# Designing an antibody Fv against a Nocardia DUF222 protein

The target, a DUF222 domain-containing protein from Nocardia (possibly one domain of it): MAIHVIESLIRSDQTEHCARSVGQGAWVVSWLPGRTVTTEQAVAAVQLAEAVADLTDLARCLSLTPREAIGQAMSDPRPIDTRTPRLESQMRVGSM

The starting Fv: VH: QVQLVQSGAEVKKTGSSVKVSCKASGYNFDYAYIHWVRQAPGQALEWMGHFLVFFDDTKYNDKFKGRVTLTVDRSMSTAYMELSSLRSEDTAMYYCKTVVDLDSYWGQGTMVTVSS VL: DIVMTQSPDSLAVSLGERATINCKSSQSLLDSEEKISALTWYQQKPGQPPKLLIYWASTRASGVPDRFSGSGSGTDFTLTISSLQAEDVAVYYCQNDDDDPWTFGQGTKVEIK

Folding the sequences together gives this model.
């Protein structure tokens, strides 16, 4: 008895989503069930999963869910007062 | 119009090295999935390894025990296969292969002849 | 390594008759989730690189005539040429296409009887 594994895995340290090869340069992606995709599409799918992970972290900083953050950030920008002081006291002197 | 054009035939002595080039055109090389396959005269095809260009990721057939080095030059859209410590049994036709949109494309082959 | 074994090693078939080539892998090539068997068939004529015929066991590559068909799953696969033509004289190879490592059958030479 032999256990079979199809190998060539596209992975990221930022997400558990990945793509694996199914031969002929085609891939299946962990969040695209039932689809086989090209190498370019597989790369895009893993990159999109990375972007979602980054978004999730940023949304958490604002106490928003990812969906709330996307919905609000996609709305038309509200004018703001650009005279707000810069945070110049946070600049590092030695690295400059 | 995907095309792979390989470097010309080589005649080498045992113990030396050979480097075969494979210039790709007609598609985005950054997403290339390049395989190297050889065929000794009258023999079956033998996989040497692959290069997944976007990640600079390589995988080698352990049969070659580290004698194979696969590299790419993205600016030239070219893949390279180097085989070191050549033996007479390394005499073969060497092919590069890519897959684009569920089709396979092969280079024309590079004959490498190894003699004492 | 997955061993690919073809049968027969050579085959002589009259023009217009059916040619059948078998390929057996030492391990299953089936992806249980996607139901894809990573088995590829190539045709090779003298002095030429291999030409893709069939991938995923049964999917015909672009431009390949309908007389070529692939079947099978898991470990047992078949290439069929339903009506042999003169231009079909070649060596045919099956390949394990799942990247650990790629392995090829020993080839089947098809000739006109």
């Amino acid at each position: 008895m032999a256990i079979h594994v199809i190998e060539s895995l596209i992975r990221s340290d930022q997400t558990e989503h990945c793509a694996r090869s199914v031969g002929q340069g085609a891939w299946v992606v962990s969040w695209l069930p039932g689809r086989t995709v090209t190498t370019e599409q597989a790369v895009a799918a893993v990159q999109l999963a990375e972007a979602v992970a980054d978004l999730t972290d940023l949304a958490r900083c604002l106490s928003l869910t990812p969906r709330e953050a996307i919905g609000q950030a996609m709305s038309d920008p509200r004018p703001i007062d650009t005279r707000t002081p810069r945070l110049e006291s946070q600049m590092r002197v030695g690295s400059m | 119009q995907v095309q792979l054009v390989q470097s010309g035939a080589e005649v080498k002595k045992t113990g030396s090295s050979v480097k075969v080039s494979c210039k790709a055109s007609g598609y985005n090389f950054d997403y290339a999935y390049i395989h190297w396959v050889r065929q000794a005269p009258g023999q079956a095809l033998e996989w040497m390894g692959h290069f997944l260009v976007f990640f600079d990721d390589t995988k080698y057939n352990d049969k070659f025990k580290g004698r194979v080095t696969l590299t790419v030059d993205r600016s030239m859209s070219t893949a390279y296969m180097e085989l070191s410590s050549l033996r007479s049994e390394d005499t073969a036709m060497y092919y590069c292969k890519t897959v684009v949109d569920l089709d396979s494309y092969w280079g024309q082959g590079t004959m490498v002849t190894v003699s004492s | 390594d997955i061993v690919m074994t073809q049968s027969p090693d050579s085959l002589a078939v009259s023009l217009g008759e059916r040619a059948t080539i078998n390929c057996k892998s030492s391990q299953s090539l089936l992806d249980s989730e996607e139901k894809i068997s990573a088995l590829t068939w190539y045709q090779q004529k003298p002095g030429q690189p291999p030409k893709l015929l069939i991938y995923w066991a049964s999917t015909r590559a672009s431009g390949v005539p309908d007389r070529f068909s692939g079947s099978g799953s898991g470990t047992d696969f078949t290439l069929t040429i339903s009506s042999l033509q003169a231009e079909d004289v070649a060596v045919y190879y099956c390949q394990n296409d799942d990247d650990d490592p790629w392995t090829f059958g020993q080839g089947t030479k098809v000739e006109i009887k």

Binder residues are prefixed H: (heavy) or L: (light) and numbered sequentially along each chain; unprefixed residues belong to the target. All structures and effects on binding were computed, and none was tested experimentally.

Initially, the heavy chain rested against Trp27 on a strand and Glu40 and Val43 on a helix. Both chains met the loop residue Gln24, while L:Asp31 and L:Glu33 formed salt bridges with Arg20. Each design was built from, and compared with, the best one so far, called the template.

## Design 1

Once H:Leu52Phe/L:Ser28Ala/L:Tyr55Asn was made, the predicted interaction was undermined. In the template, H:Leu52 lay against Trp27 and the framework residue L:Tyr55 against Gln24, while L:Ser28 had no stable partner. The mutant could not be placed reliably, so losing the tyrosine's broad ring was only a possible cause.

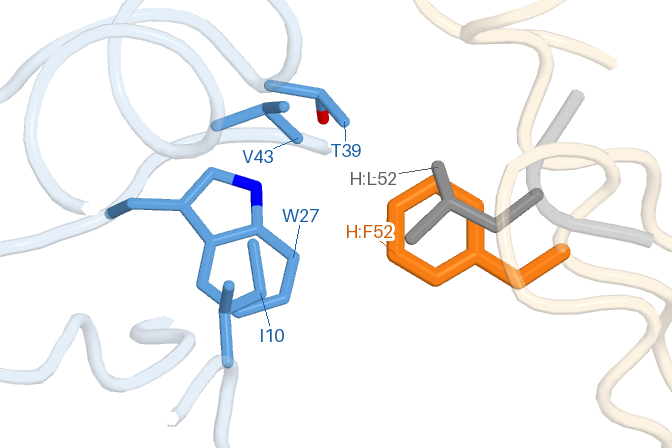
H:Leu52Phe near Ile10, Trp27, Thr39 and Val43, with the old side chain gray, the new one orange and target residues blue. These views use one predicted model apiece and draw its polar contacts as dashes; the discussion ignores those that don't recur across predictions.

## Design 2

With H:Leu52Phe/H:Phe54Tyr, modelled recognition deteriorated. Both mutations added bulk to CDR-H2, where the original residues touched Trp27 and Val43, respectively. Crowding was conceivable in this template, but no dependable pose emerged to show it.

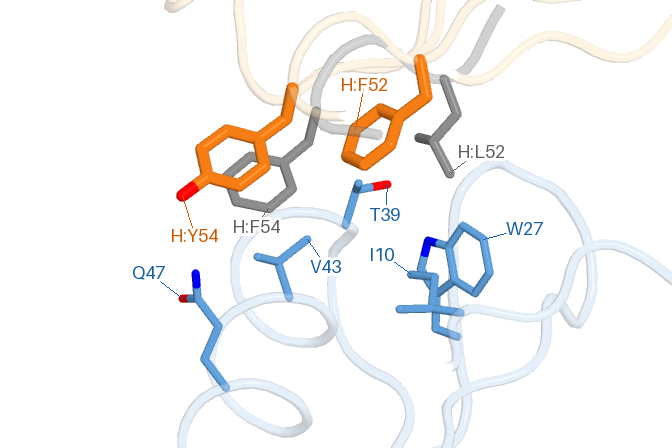
H:Leu52Phe/H:Phe54Tyr laid onto the template's pose, near Trp27, Val43 and Gln47.

## Design 3

The verdict on H:Tyr31Ser/H:Leu102Asn was poorer predicted binding. H:Tyr31 had covered Glu40 and Val43, and H:Leu102 had leaned on Gln24 and formed a backbone hydrogen bond with it. Both replacements offered less nonpolar surface, which may have mattered, although the resulting pose was uncertain.

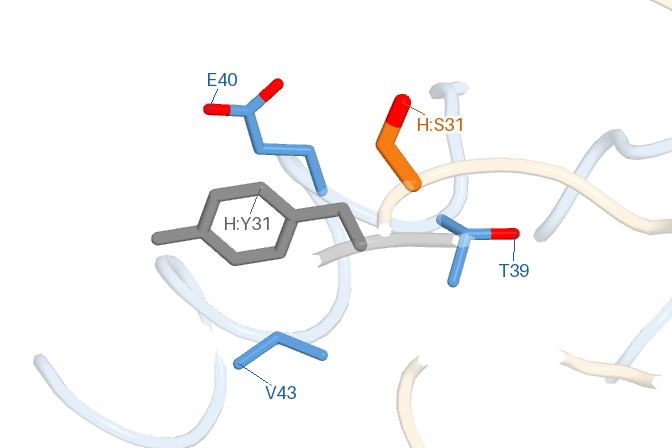
H:Tyr31Ser beside Thr39, Glu40 and Val43.

## Design 4

With H:Tyr33Leu/L:Ser28Gly/L:Asp98Ala present, the binder's computed hold loosened. H:Tyr33 had hydrogen-bonded to Ser8 and touched Trp27, and L:Asp98 had touched Ile6; L:Ser28 lacked a partner. Without a trustworthy pose, the loss could not be traced to one mutation.

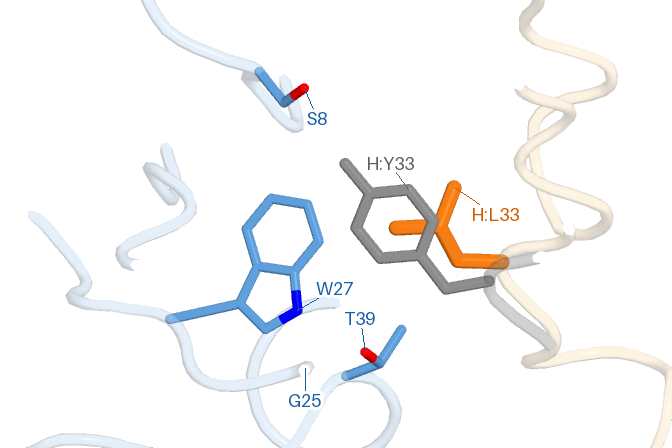
H:Tyr33Leu among Ser8, Gly25, Trp27 and Thr39.

## Design 5

Once H:Tyr33Pro/L:Leu29Pro was introduced, the modelled interaction weakened. The tyrosine that had met Ser8 and Trp27 was gone, whereas L:Leu29 had no steady contact to lose. Proline restricts the backbone and might have distorted either CDR1 loop, but the complex was too uncertain to tell.

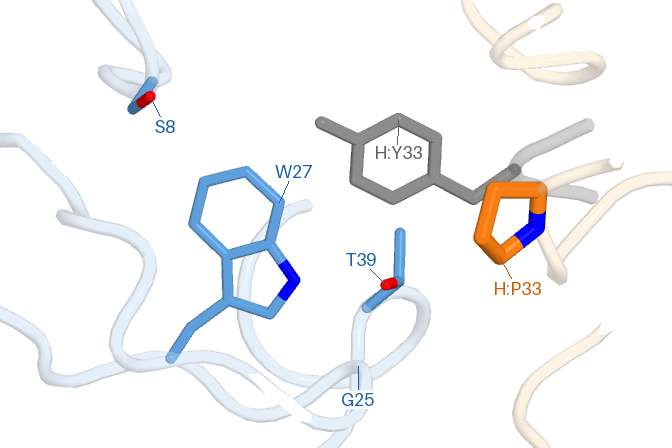
H:Tyr33Pro near Ser8, Gly25, Trp27 and Thr39.

## Design 6

Recognition was predicted to decline with L:Leu29Val/L:Tyr55Trp, and no convincing pose was found. Of the original pair, only L:Tyr55 had consistently touched the target, at Gln24. Having also lost ground in a design carrying the smaller asparagine, this position perhaps needed tyrosine's particular shape.

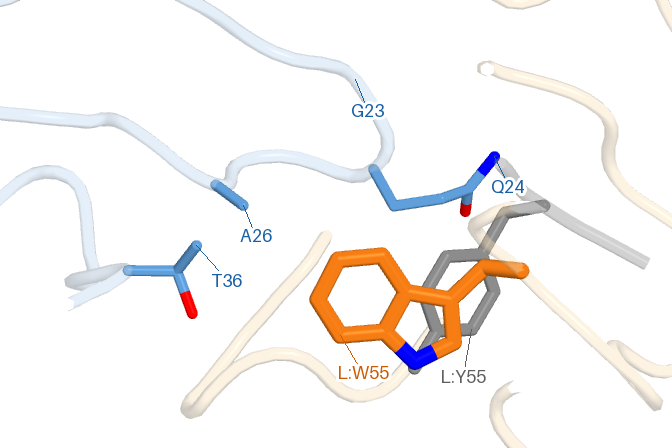
L:Tyr55Trp near Gly23, Gln24, Ala26 and Thr36.

## Design 7

For L:Leu30Thr/L:Thr40Ser, predicted binding was essentially unaffected, and the template stayed. Neither residue at L:30 engaged the target steadily. Serine at L:40 grazed Gln24 just as threonine had, suggesting that the methyl group contributed little.

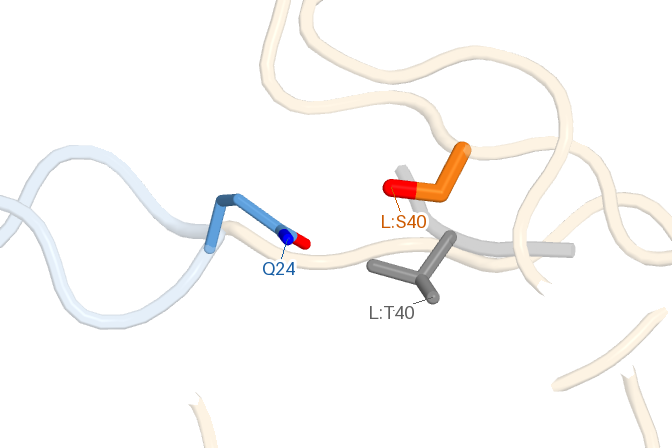
L:Thr40Ser beside Gln24.

## Design 8

With H:Tyr33Ile/L:Leu30Tyr in place, the computed hold tightened, and this design became the template. H:Ile33 gave up the Ser8 hydrogen bond and only brushed Gly25, Trp27 and Thr39, while L:Tyr30, like the leucine before it, found no lasting partner. The contacts did not explain the gain.

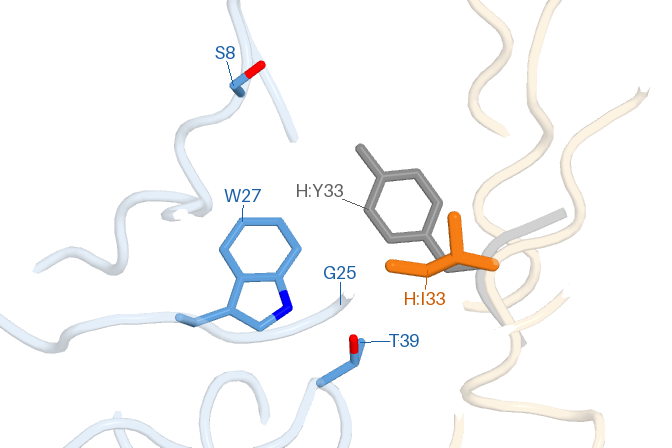
H:Tyr33Ile among Ser8, Gly25, Trp27 and Thr39.

## Design 9

Once H:Phe54Tyr/H:Val99Asn/L:Ala38Leu was made, the predicted interaction strengthened, and all three mutations were carried forward. H:Tyr54 kept the Val43 contact and added a hydrogen bond to Gln47. H:Asn99 traded valine's Gly25 contact for a hydrogen bond to Gln24, and L:Leu38 reached Val22, which alanine had not.

Gln24 also gained hydrogen bonds from L:Thr40 and L:Asp97 while losing those from H:Leu102 and H:Ser104. Each new side chain plausibly suited its neighbor, polar with polar and nonpolar with nonpolar, but their contributions could not be separated.

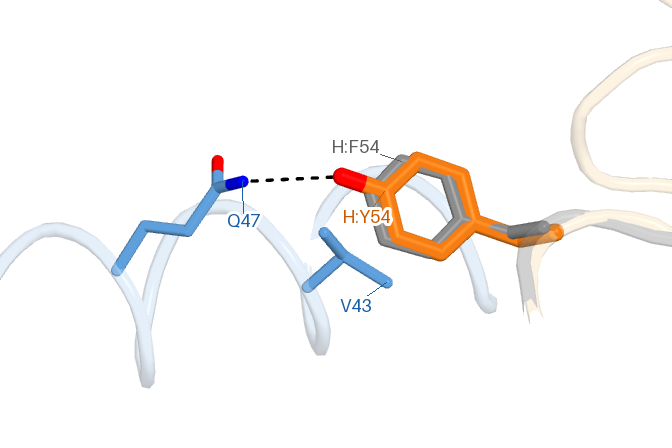
H:Phe54Tyr beside Val43 and Gln47.

## Design 10

With H:Ile33Ser/L:Asp97Glu, modelled recognition deteriorated sharply, leaving no credible pose. H:Ile33 had made only light contacts, but L:Asp97 had hydrogen-bonded to both the backbone and side chain of Gln24. Glutamate's extra methylene may have spoiled that geometry despite preserving the charge.

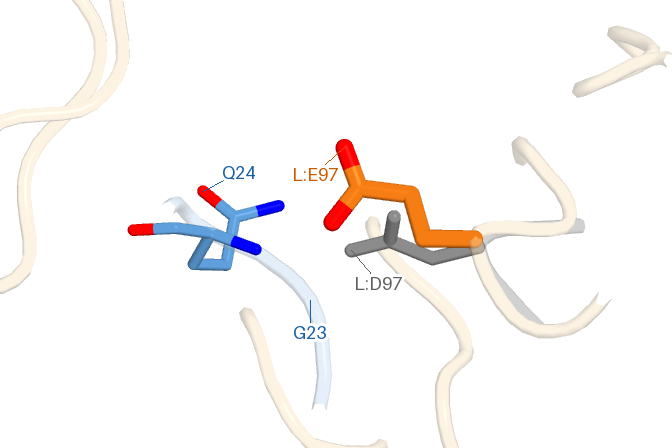
L:Asp97Glu laid onto the template's pose, beside Gly23 and Gln24.

## Design 11

H:Leu52Gly/L:Tyr55Glu gave far poorer predicted binding. Glycine removed the side chain resting on Val5 and Trp27, and glutamate replaced the ring beside Gln24 with a charge. Lost packing was a reasonable suspect, though the mutant's placement remained unresolved.

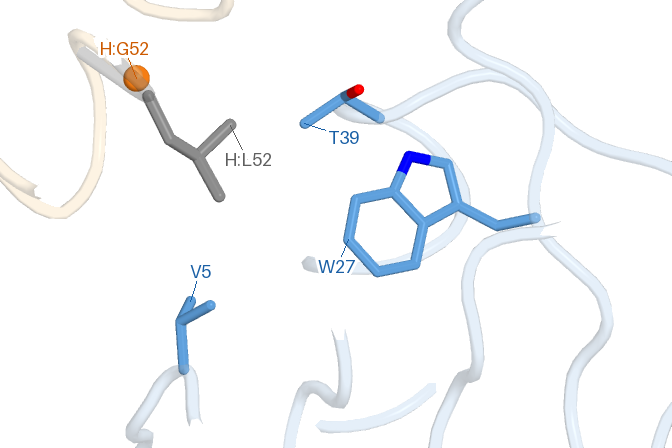
H:Leu52Gly near Val5, Trp27 and Thr39.

## Design 12

With H:Asp57Lys/H:Asn99Val/H:Ser104Thr present, the hold was predicted to loosen. H:Lys57 lost aspartate's Val5 contact. H:Val99 regained Gly25 but could not hydrogen-bond to Gln24, whereas the previously unengaged H:104 now did. The pose shifted, separating H:Leu52 from Trp27 and L:Asp97 from the Gln24 backbone, losses that new CDR-H3 contacts apparently failed to offset.

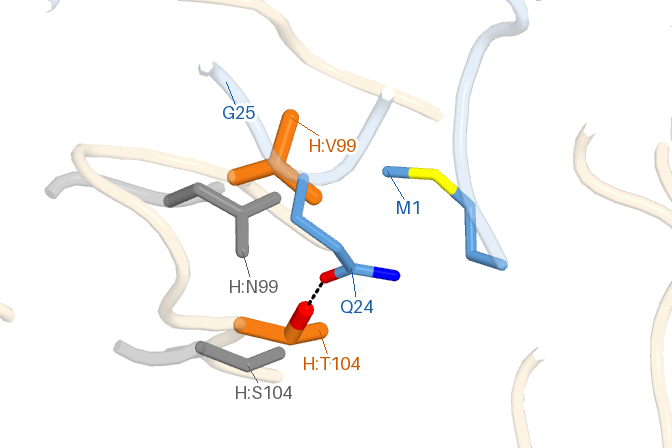
H:Asn99Val/H:Ser104Thr near Met1, Gln24 and Gly25.

## Design 13

Once L:Lys35Tyr/L:Asp97Tyr was introduced, the computed interaction suffered. Position L:35 stayed unengaged. L:Tyr97 merely skimmed Gly23, forfeiting aspartate's hydrogen bonds to Gln24; H:Asn99 lost its bond there too, and H:Leu52 left Trp27. Together with design 10, this suggested that L:97 needed a short hydrogen-bond acceptor.

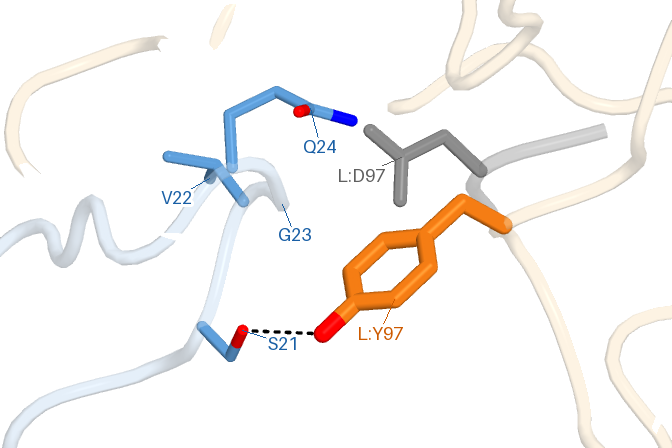
L:Asp97Tyr near Ser21, Val22, Gly23 and Gln24.

## Design 14

Predicted recognition fell steeply with H:Tyr31His/H:Tyr54Arg/H:Asn99Pro. H:His31 left Thr39 but hydrogen-bonded to Gln47 and the Glu40 backbone. H:Arg54 still touched Val43 and Gln47, without tyrosine's hydrogen bond, and H:Pro99 abandoned Gln24 for Gly25. Contacts with His4, Val5 and Trp27 were lost as well, so the new bonds along the helix seemed a poor exchange.

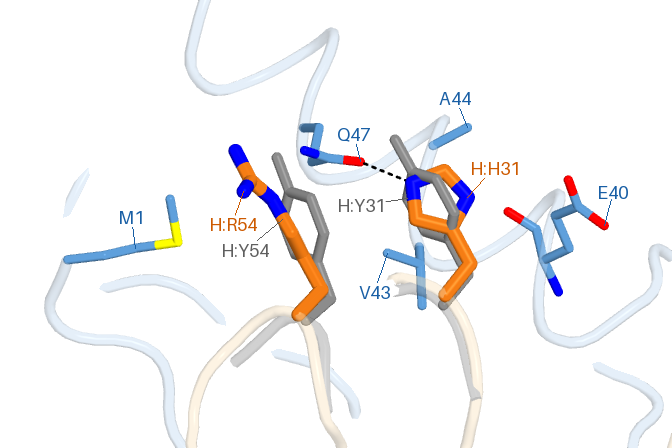
H:Tyr31His/H:Tyr54Arg near Glu40, Val43, Ala44 and Gln47, with the old binder laid onto the new pose.

## Design 15

The result of H:Leu52Phe/H:Asp103Arg/L:Asp31Lys was improved predicted binding and a new template. H:Phe52 retained Val5 and Trp27 and also reached Ile10 and Thr39. H:Arg103 brushed Gln24, where aspartate had made no steady contact, and H:Leu102 regained its backbone bond there. Meanwhile, L:31 and L:Glu33 lost their Arg20 salt bridges, and H:Asn99 its Gln24 hydrogen bond.

Fuller hydrophobic packing may have outweighed these losses. However, H:Leu52Phe had also appeared in designs 1 and 2, so any benefit probably depended on the surrounding sequence.

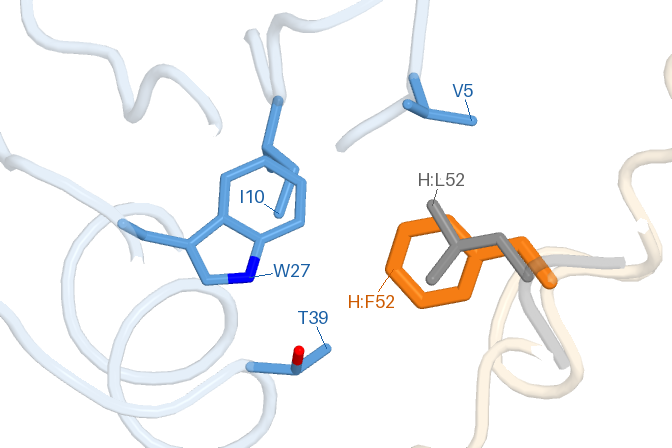
H:Leu52Phe among Val5, Ile10, Trp27 and Thr39.

## Design 16

With H:Val100Glu/L:Thr40Ala in place, the modelled hold tightened, and both mutations were kept. H:Glu100 added Thr38 to valine's faint contacts with Gln24 and Gly25, while L:Ala40 grazed Gln24 as before. L:Tyr42 gained a hydrogen bond to Gln24, possibly because alanine left more room, although L:Asp99 lost its bond to the Ser8 backbone.

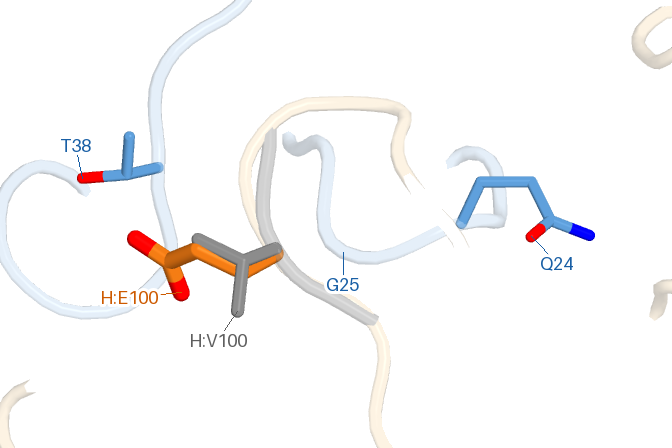
H:Val100Glu near Gln24, Gly25 and Thr38.

## The best design and what the predictions favored

Design 16 was the best overall: VH: QVQLVQSGAEVKKTGSSVKVSCKASGYNFDYAIIHWVRQAPGQALEWMGHFFVYFDDTKYNDKFKGRVTLTVDRSMSTAYMELSSLRSEDTAMYYCKTNEDLRSYWGQGTMVTVSS VL: DIVMTQSPDSLAVSLGERATINCKSSQSLYKSEEKISLLAWYQQKPGQPPKLLIYWASTRASGVPDRFSGSGSGTDFTLTISSLQAEDVAVYYCQNDDDDPWTFGQGTKVEIK

It combined the mutations of designs 8, 9, 15 and 16, had a confidently modelled interface, and was predicted to bind far better than the starting Fv.

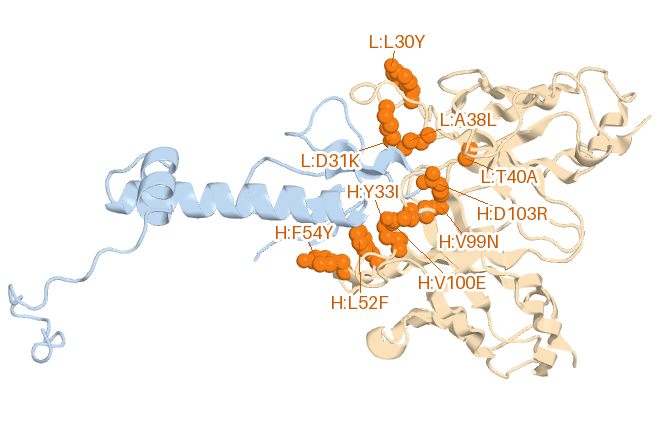
The final complex, with the target pale blue, the binder pale orange and the mutated side chains as orange spheres.

Since mutations always came in groups, the preferences at single positions remained inferences. The predictions favored an aromatic CDR-H2: H:Phe52 against Val5, Trp27 and Thr39, H:Phe55 across Ile3 to Val5, Ile10 and Val43, and H:Tyr54 offering its ring to Val43 and its hydroxyl to Gln47. H:Tyr31 covered the same helix.

Around Gln24, they favored well-placed hydrogen-bond partners in L:Asp97, L:Tyr42 and the H:Leu102 backbone, with packing from H:Asn99 and L:Tyr55. Val22 suited the hydrophobic L:Ile36, L:Leu38 and L:Trp56. Arg20 paired with L:Glu34, and its original salt bridges appeared dispensable.

The changes to avoid, judging by the designs predicted to bind worse, were lengthening L:Asp97, replacing L:Tyr55 or H:Tyr31, stripping the side chain from H:52, and introducing proline at H:33, H:99 or L:29.